A tryptophan sits near the start of the target chain, among hydrophobic strand residues bordered by charged loops. The target is a cupin domain-containing protein from Actinomycetes, possibly just one domain of it, and the binder is an antibody Fv. Every effect on binding described here is a prediction from computer-generated structures, and nothing is measured.

The target: MSGLWRIGPEEGAEFPYKPADTDTFHVIEGEAELETPDGEKIEVVAGGIYSFPAGFTATWRTRSPFMKFFVVG

The starting antibody: VH: EVQLVESGAEVKKPGSSVKVSCKASGYPFKIYDMHWVRQAPGQGLEWMGGIMLMYEYEYYAQKFQGRVTITADESTSTAYMELSSLRSEDTAVYYCARTPSESYGGMDVWGQGTTVTVSS VL: QSALTQPASVSGSLGQSVTISCTGTSSYIGAGKYVSWYQQHPGKAPNLMIYENKRPSGVSNRFSGSKSGNTASLTISGLQAEDEADYYCSSFNWKLGYVFGGGTKLTVL

A model of the two together, with the target as the first chain:
């Protein structure tokens, strides 16, 4: 399954990122940070391609208007 | 055809709980968000909360925090809303509605509504 | 009180145009915020008419949305009898979630 996922600019979303299925995405616009429970910080930035398996857990912090094209499963 | 079909009407006593179901069909359930909106008789629409199915993340209107629980079962494409400690002012029609994976999205498909009546 | 303010009622004659306003703070209607509009006939679920000033597929081009400052507007041109309904604006805020305006009853004369 695929689609576009976006977050608007002014508040910076922060939520527990726990993909139910493997989430593979291309960042079209913006930046976010993923912080794992161990304190590792992973930057996701425009132009990048990222993949996180089902059951991966981190805090997602959007730093700007953000848009990704994703494929789950 | 994209559809949301809700469970049947409920009559409840004060202090009890109600759990409304919302069965989705005709679209990829897990990549949309699901929301619950209620409408008391003669009143406007009131958002209660929602769930981001891709990330198993629920969020709630402050007014309902602690009383409402939103869950989903991906194997049956069904979302649930449970409201506890019912009062007469909880008498309303309860709608489920989806938004696209764009979190700013409009609620583009709605269930038919479930009437919940709370009376002693 | 709703965080989004709408007039309680508006009216117009067949064939005329009407505009329904929705005013809030910048947290709800300011730059970067998207406003949705819903139509609700009595006894029916709401129906999405406008999202981000765009019409969903199947919605008449007589419906249009606009936004200026902290006010969003729904304009209905060429009023028809079936346009008589309640209309709600809505927006999203990550801290607060979704909010709806109080609703506007449109009467077609």
């Amino acid at each position: 399954m695929s689609g576009l996922w976006r977050i608007g600019p002014e508040e910076g979303a922060e939520f527990p990122y726990k993909p139910a299925d493997t989430d593979t995405f291309h960042v079209i616009e913006g930046e976010a940070e993923l912080e794992t429970p161990d304190g590792e910080k992973i930057e996701v930035v425009a132009g990048g391609i990222y993949s996180f398996p089902a059951g991966f857990t981190a805090t997602w912090r959007t730093r700007s208007p953000f848009m990704k094209f994703f494929v789950v499963g | 055809e994209v559809q949301l079909v809700e469970s049947g009407a409920e009559v409840k006593k004060p202090g009890s709980s109600v759990k409304v179901s919302c069965k989705a069909s005709g679209y990829p359930f897990k990549i949309y968000d699901m929301h619950w909106v209620r409408q008391a008789p003669g009143q406007g629409l009131e958002w209660m909360g929602g769930i981001m199915l891709m990330y198993e993340y629920e969020y709630y209107a402050q007014k309902f925090q602690g009383r409402v629980t939103i869950t989903a079962d991906e194997s049956t494409s069904t979302a649930y809303m449970e409201l506890s400690s019912l009062r007469s002012e909880d008498t309303a029609v309860y709608y489920c509605a989806r938004t696209p994976s764009e979190s700013y999205g409009g609620m583009d498909v709605w269930g038919q509504g479930t009437t919940v009546t709370v009376s002693s | 009180q709703s965080a989004l303010t709408q007039p309680a009622s508006v009216s117009g004659s067949l064939g005329q145009s009407v505009t329904i306003s929705c005013t809030g703070t910048s947290s709800y209607i300011g730059a970067g915020k998207y406003v949705s509009w819903y139509q609700q006939h009595p006894g029916k679920a709401p129906n999405l008419m406008i999202y981000e000033n765009k019409r969903p597929s199947g919605v008449s081009n007589r419906f249009s949305g606009s936004k200026s400052g902290n006010t969003a507007s729904l304009t209905i041109s060429g009023l028809q009898a079936e346009d008589e309904a309640d209309y709600y604006c809505s927006s999203f805020n990550w801290k607060l979630g979704y909010v709806f305006g109080g609703g506007t009853k449109l009467t077609v004369l």

HC and LC mark the antibody's heavy and light chains, and residues without a chain label belong to the target. Numbering runs sequentially along each chain and follows no antibody scheme. Each candidate is compared with the parent sequence, the best design so far.

## Proline and glycine in CDR-H3

What do HC S101P and HC S103G do? HC S101 hydrogen-bonds to L4 and W5 and rests against F70, while HC S103 only grazes R6.

The modelled interaction gets stronger, and both edits are kept. HC P101 lies against W5 and F70 and forms a backbone hydrogen bond with R6, though HC Y104 loses I7. Proline's rigid, nonpolar ring may suit this aromatic patch, but the glycine could also contribute.

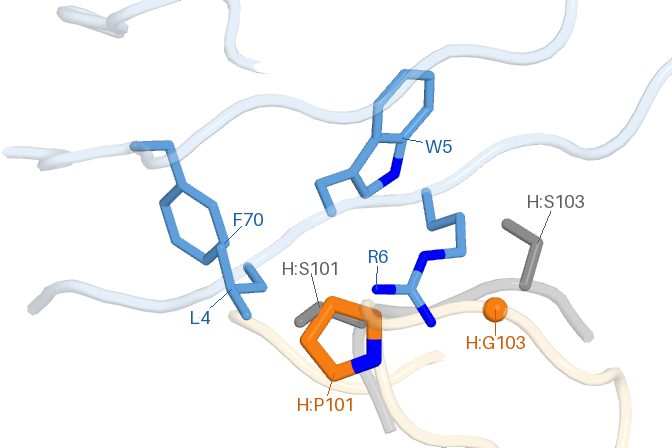
HC S101P and HC S103G near L4, W5, R6 and F70, with old side chains in gray, new ones in orange and target residues in blue. Here and below, any dashes link polar atoms that lie close in one sampled model; the text counts only contacts that most of the models share.

## Lysine at HC 101

How does HC P101K fare with LC G32Y? The proline meets W5, R6 and F70, and the glycine has no lasting contact.

Computed binding goes down, so neither edit stays. In a shifted pose, the lysine forms a salt bridge with D23 but approaches the positive K68, and the tyrosine reaches I7 through P9, E29 and P65. Charge repulsion and lost HC packing at M1 and D21 may outweigh those gains.

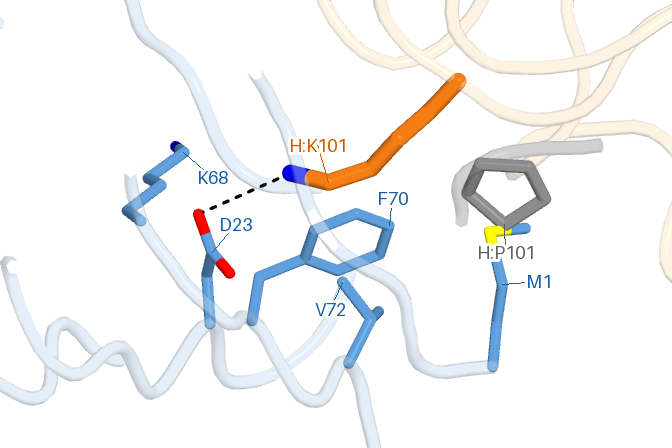
HC P101K near M1, D23, K68, F70 and V72, with the earlier binder overlaid on the new pose.

## CDR-H1 and a tryptophan

What follows from HC K30L, HC I31A and LC W94K? HC K30 touches M1 and pairs with D21, HC I31 contacts M1 and F70, and LC W94 covers I7, A13 and F15.

The set is predicted to be very harmful and is dropped. No reliable pose emerges, so lost hydrophobic packing and a broken salt bridge are only plausible explanations.

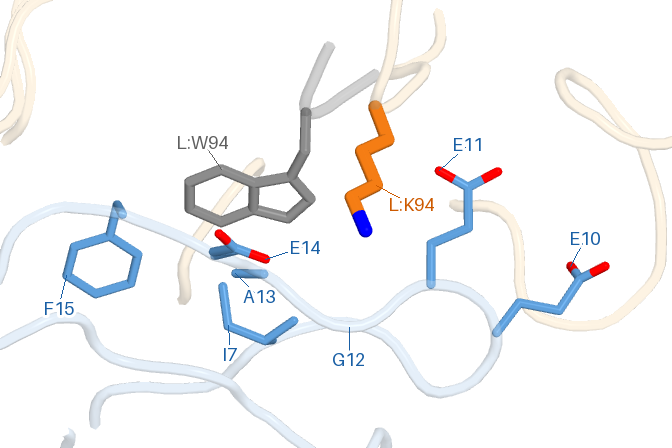
LC W94K beside I7 and the stretch from E10 to F15.

## A pair of leucines

How do HC P101L and HC E102L compare with the parent sequence? The proline sits on W5 and F70 and bonds to R6, while the glutamate meets L4 through packing and a backbone hydrogen bond.

The modelled interaction gets much weaker, and the parent sequence stands. The antibody cannot be placed with confidence. Leucine is nonpolar too, so a greasy side chain alone may not be enough here.

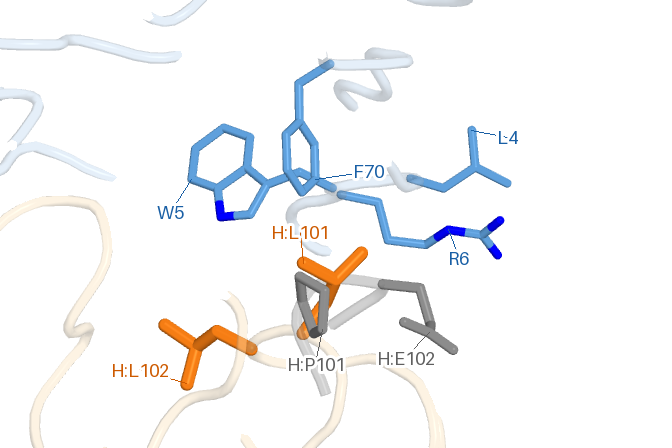
HC P101L and HC E102L near L4, W5, R6 and F70.

## A tryptophan on each chain

What happens with HC Y57W and LC K33W? The tyrosine rests on F15 and P16, and the lysine just brushes E10.

Computed binding goes down sharply, and both edits are discarded. The larger ring might crowd F15 and P16, but there is no dependable pose to confirm it.

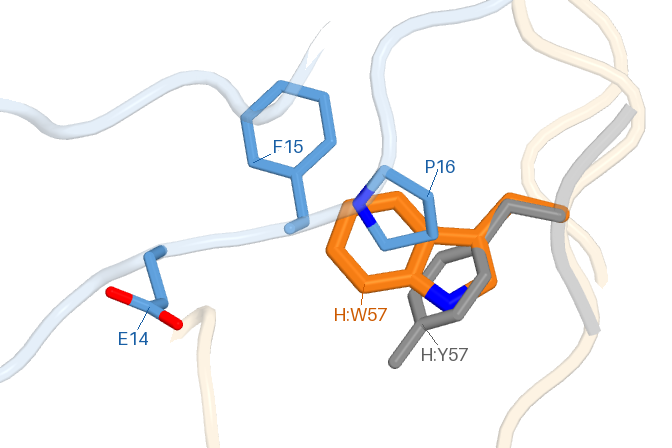
HC Y57W near E14, F15 and P16, with the variant overlaid on the earlier pose.

## Across CDR-H2 and CDR-H3

What about HC M52L, HC P101I and HC G103R? The methionine touches F15, the proline meets W5, R6 and F70, and the glycine skims R6.

This combination is predicted to be very harmful and goes no further. Its placement is too uncertain to read contacts from, although losing proline's constraint on the loop is one possible cause.

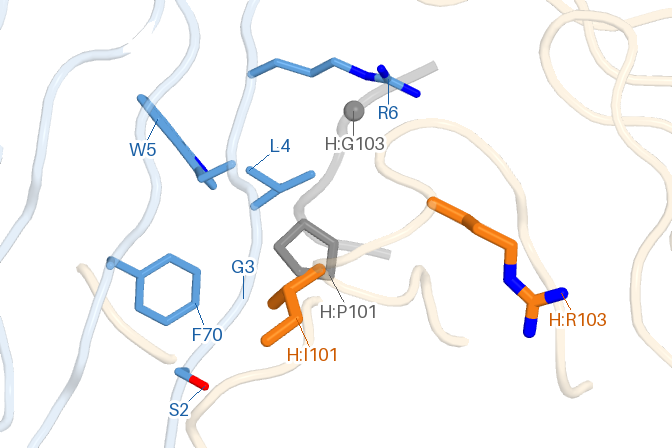
HC P101I and HC G103R beside F70 and the stretch from S2 to R6.

## Leucine, asparagine and arginine

How does the interface respond to HC Y55L, HC E56N and HC G103R? HC Y55 nestles among W5, F15 and Y17 and hydrogen-bonds to K68. HC E56 pairs with K18 and touches A20, while HC G103 grazes R6.

The modelled interaction gets far weaker, leaving the parent sequence in place. Leucine keeps F15 and Y17 but loses W5 and K68, and asparagine gives up the salt bridge. These losses probably outweigh a new salt bridge between LC E52 and R6.

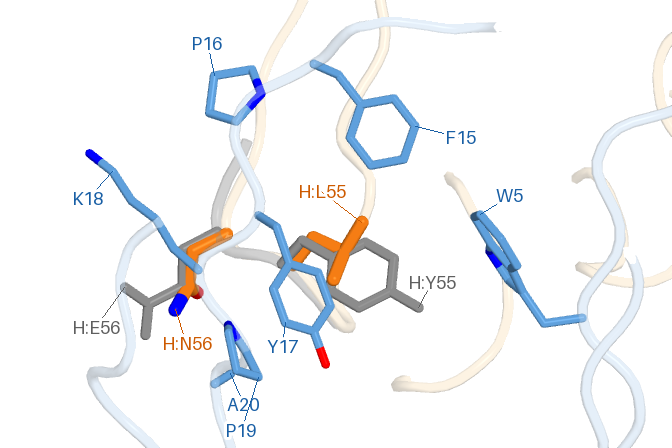
HC Y55L and HC E56N beside W5 and the stretch from F15 to A20.

## Two lysines and a methionine

What comes of HC K30R, HC M107I and LC K33G? HC K30 contacts M1 and D21, HC M107 has no stable target contact, and LC K33 lightly touches E10.

Computed binding goes down a long way, and the edits are set aside. Arginine preserves both the packing and the D21 salt bridge, and the glycine grazes P9. The pose shifts, but the contacts do not explain so large a loss.

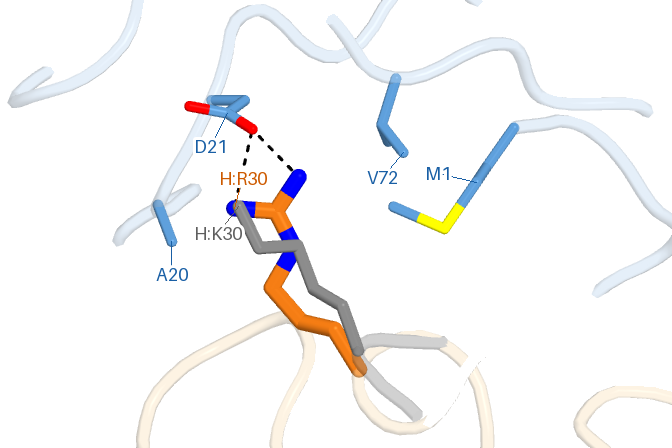
HC K30R near M1, A20, D21 and V72.

## One tyrosine in, one out

Where do HC K30Y and HC Y55I lead? The lysine touches M1 and pairs with D21, and the existing tyrosine meets W5, F15, Y17 and K68.

Together they are predicted to be very harmful, so neither is kept. No trustworthy pose results. The likely costs are the charge facing D21 and the ring and hydroxyl at HC 55.

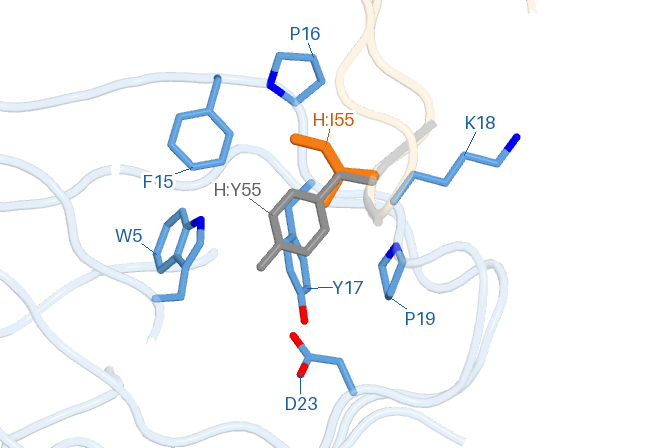
HC Y55I near W5, D23 and the stretch from F15 to P19.

## Alanine and a charge reversal

What is the effect of HC P101A with HC E102R? The current pair bonds to the backbone of R6 and L4 and lies against L4, W5 and F70.

The modelled interaction gets much weaker, and the parent sequence is retained. Alanine contacts only R6, and arginine leaves L4 for glancing contacts elsewhere. HC M54 also loses its bond to A20 and HC E56 its salt bridge to K18, suggesting that the disturbance spreads into CDR-H2.

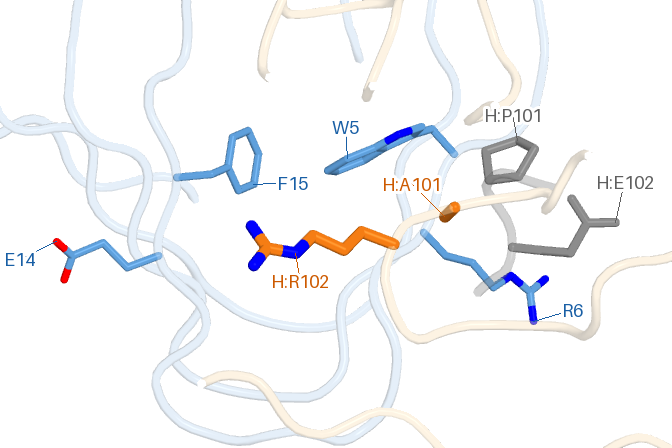
HC P101A and HC E102R near W5, R6, E14 and F15, with the earlier binder overlaid on the new pose.

## HC 105 and LC 56

Do HC G105Y and LC P56A make a difference? Neither original residue keeps in steady contact with the target.

Computed binding goes up, and both join the parent sequence. The tyrosine only brushes I7, G8 and E10, and the alanine has no lasting contact. HC E102 trades its backbone bond with L4 for one with R6, while HC P101 loses F70. An indirect adjustment of the loop is possible, but the contacts offer no clear reason.

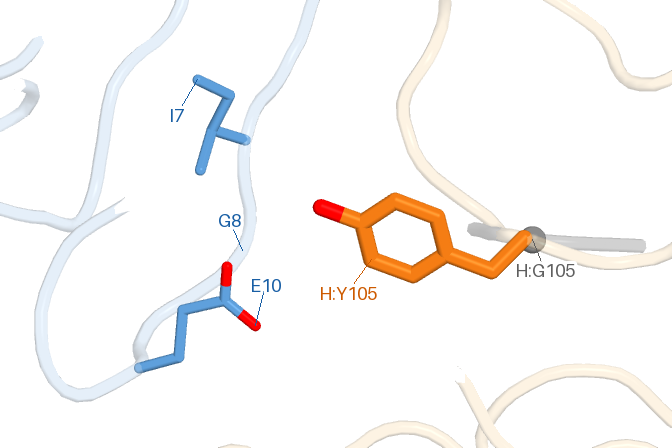
HC G105Y near I7, G8 and E10.

## A positive charge on each chain

How does HC P101K fare alongside LC Y34R? The proline now rests on W5 and bonds to R6. The tyrosine hydrogen-bonds to R6 and covers G8 and P9.

This pair is predicted to be very harmful and is dropped. Lysine contacts G3 and F70 in place of W5 and R6, and arginine merely skims G8, P9 and E11. HC E102 also loses its bond to R6, so a looser hold on that strand is a likely cause.

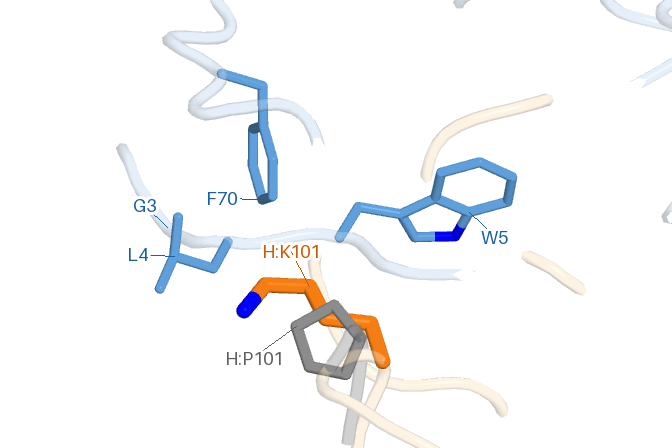
HC P101K near G3, L4, W5 and F70.

## Polar edits in two loops

What do HC G103S, HC Y105N and LC G32K bring? HC G103 now shares a backbone hydrogen bond with R6. HC Y105 grazes I7, G8 and E10, and LC G32 grazes P9 and E10.

The modelled interaction gets stronger, and all three carry forward. LC K32 forms a salt bridge with E11 and a backbone bond with E10. The serine only brushes R6 and the asparagine has no steady contact, but HC P101 regains F70, HC E102 its bond to L4, and HC Y104 its packing on I7. A positive charge beside the acidic loop plausibly helps, though its share cannot be separated.

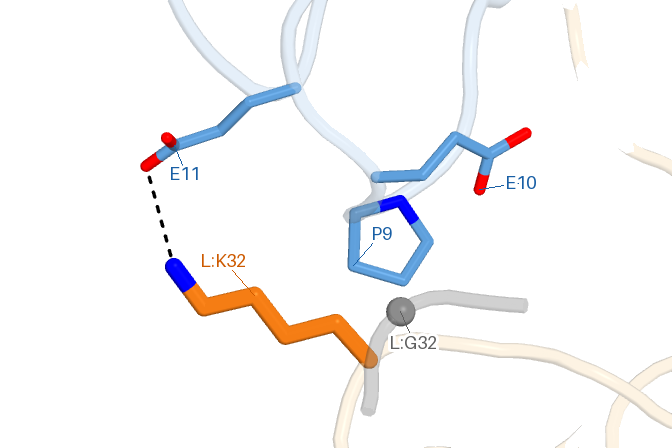
LC G32K near P9, E10 and E11.

## Two CDR-H2 tyrosines

What happens with HC Y55R and HC Y57I? HC Y55 meets W5, F15, Y17 and K68, and HC Y57 lies on F15 and P16.

Computed binding goes down steeply, so the tyrosines stay. With no reliable pose, one can only infer that aromatic packing is lost and that arginine may be unwelcome near K68.

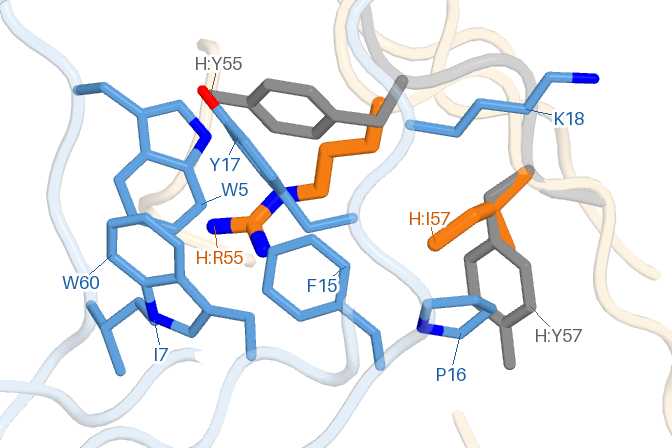
HC Y55R and HC Y57I near W5, F15, P16 and Y17, with the variant overlaid on the earlier pose.

## Two glutamates and a serine

How do HC E56D, HC E102G and HC S103F play out? HC E56 pairs with K18 and touches A20, HC E102 holds L4 and R6, and HC S103 brushes R6.

The set is predicted to be harmful and is not kept. Phenylalanine bonds to the R6 backbone and settles on I7 and F15, which LC W94 loses, so it may simply displace existing packing. The shorter aspartate hardly reaches K18, and the glycine lets go of L4.

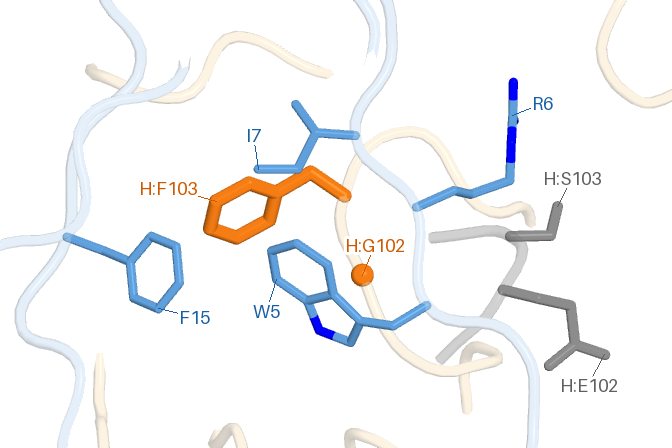
HC E102G and HC S103F near W5, R6, I7 and F15, with the earlier binder overlaid on the new pose.

## What the predictions favor

The best design is the candidate that introduces LC G32K. It differs from the start by HC S101P, HC G105N, LC G32K and LC P56A, with HC 103 back at serine. Its predicted binding is far stronger than the start's, and its interface is modelled with confidence.

Its sequence: VH: EVQLVESGAEVKKPGSSVKVSCKASGYPFKIYDMHWVRQAPGQGLEWMGGIMLMYEYEYYAQKFQGRVTITADESTSTAYMELSSLRSEDTAVYYCARTPPESYNGMDVWGQGTTVTVSS VL: QSALTQPASVSGSLGQSVTISCTGTSSYIGAKKYVSWYQQHPGKAPNLMIYENKRASGVSNRFSGSKSGNTASLTISGLQAEDEADYYCSSFNWKLGYVFGGGTKLTVL

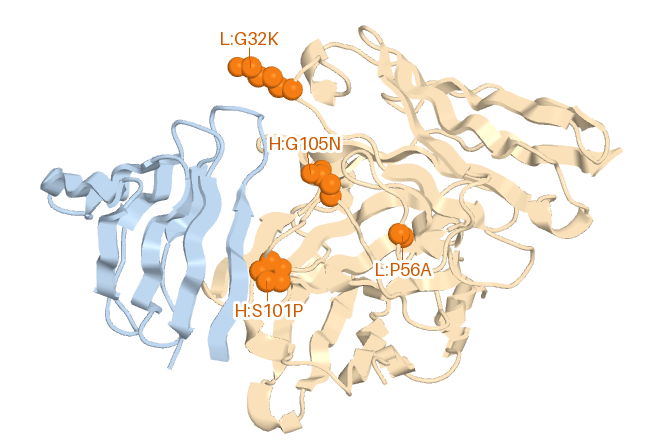
The whole final complex, with the target in pale blue, the binder in pale orange and side chains that differ from the start as orange spheres.

The predictions favor nonpolar and aromatic cover over W5, F15, Y17 and F70. That means proline at HC 101, tyrosines at HC 55 and HC 57, and tryptophan at LC 94, supported by HC I31, HC M52 and HC M54. They also favor a CDR-H3 shape that lets HC P101 and HC E102 make backbone hydrogen bonds along L4 and R6. Around this core, they favor complementary charges: HC K30 facing D21, HC E56 facing K18, LC E52 facing R6 and LC K32 facing E11.

Every candidate combines edits, so each single-position preference remains an inference. Still, computed binding falls in every candidate that replaces HC P101, HC E102, HC Y55, HC Y57, HC K30 or HC E56, even when the replacement is chemically similar. The predictions favor leaving those residues alone and making changes at the edge of the site, near E10 and E11.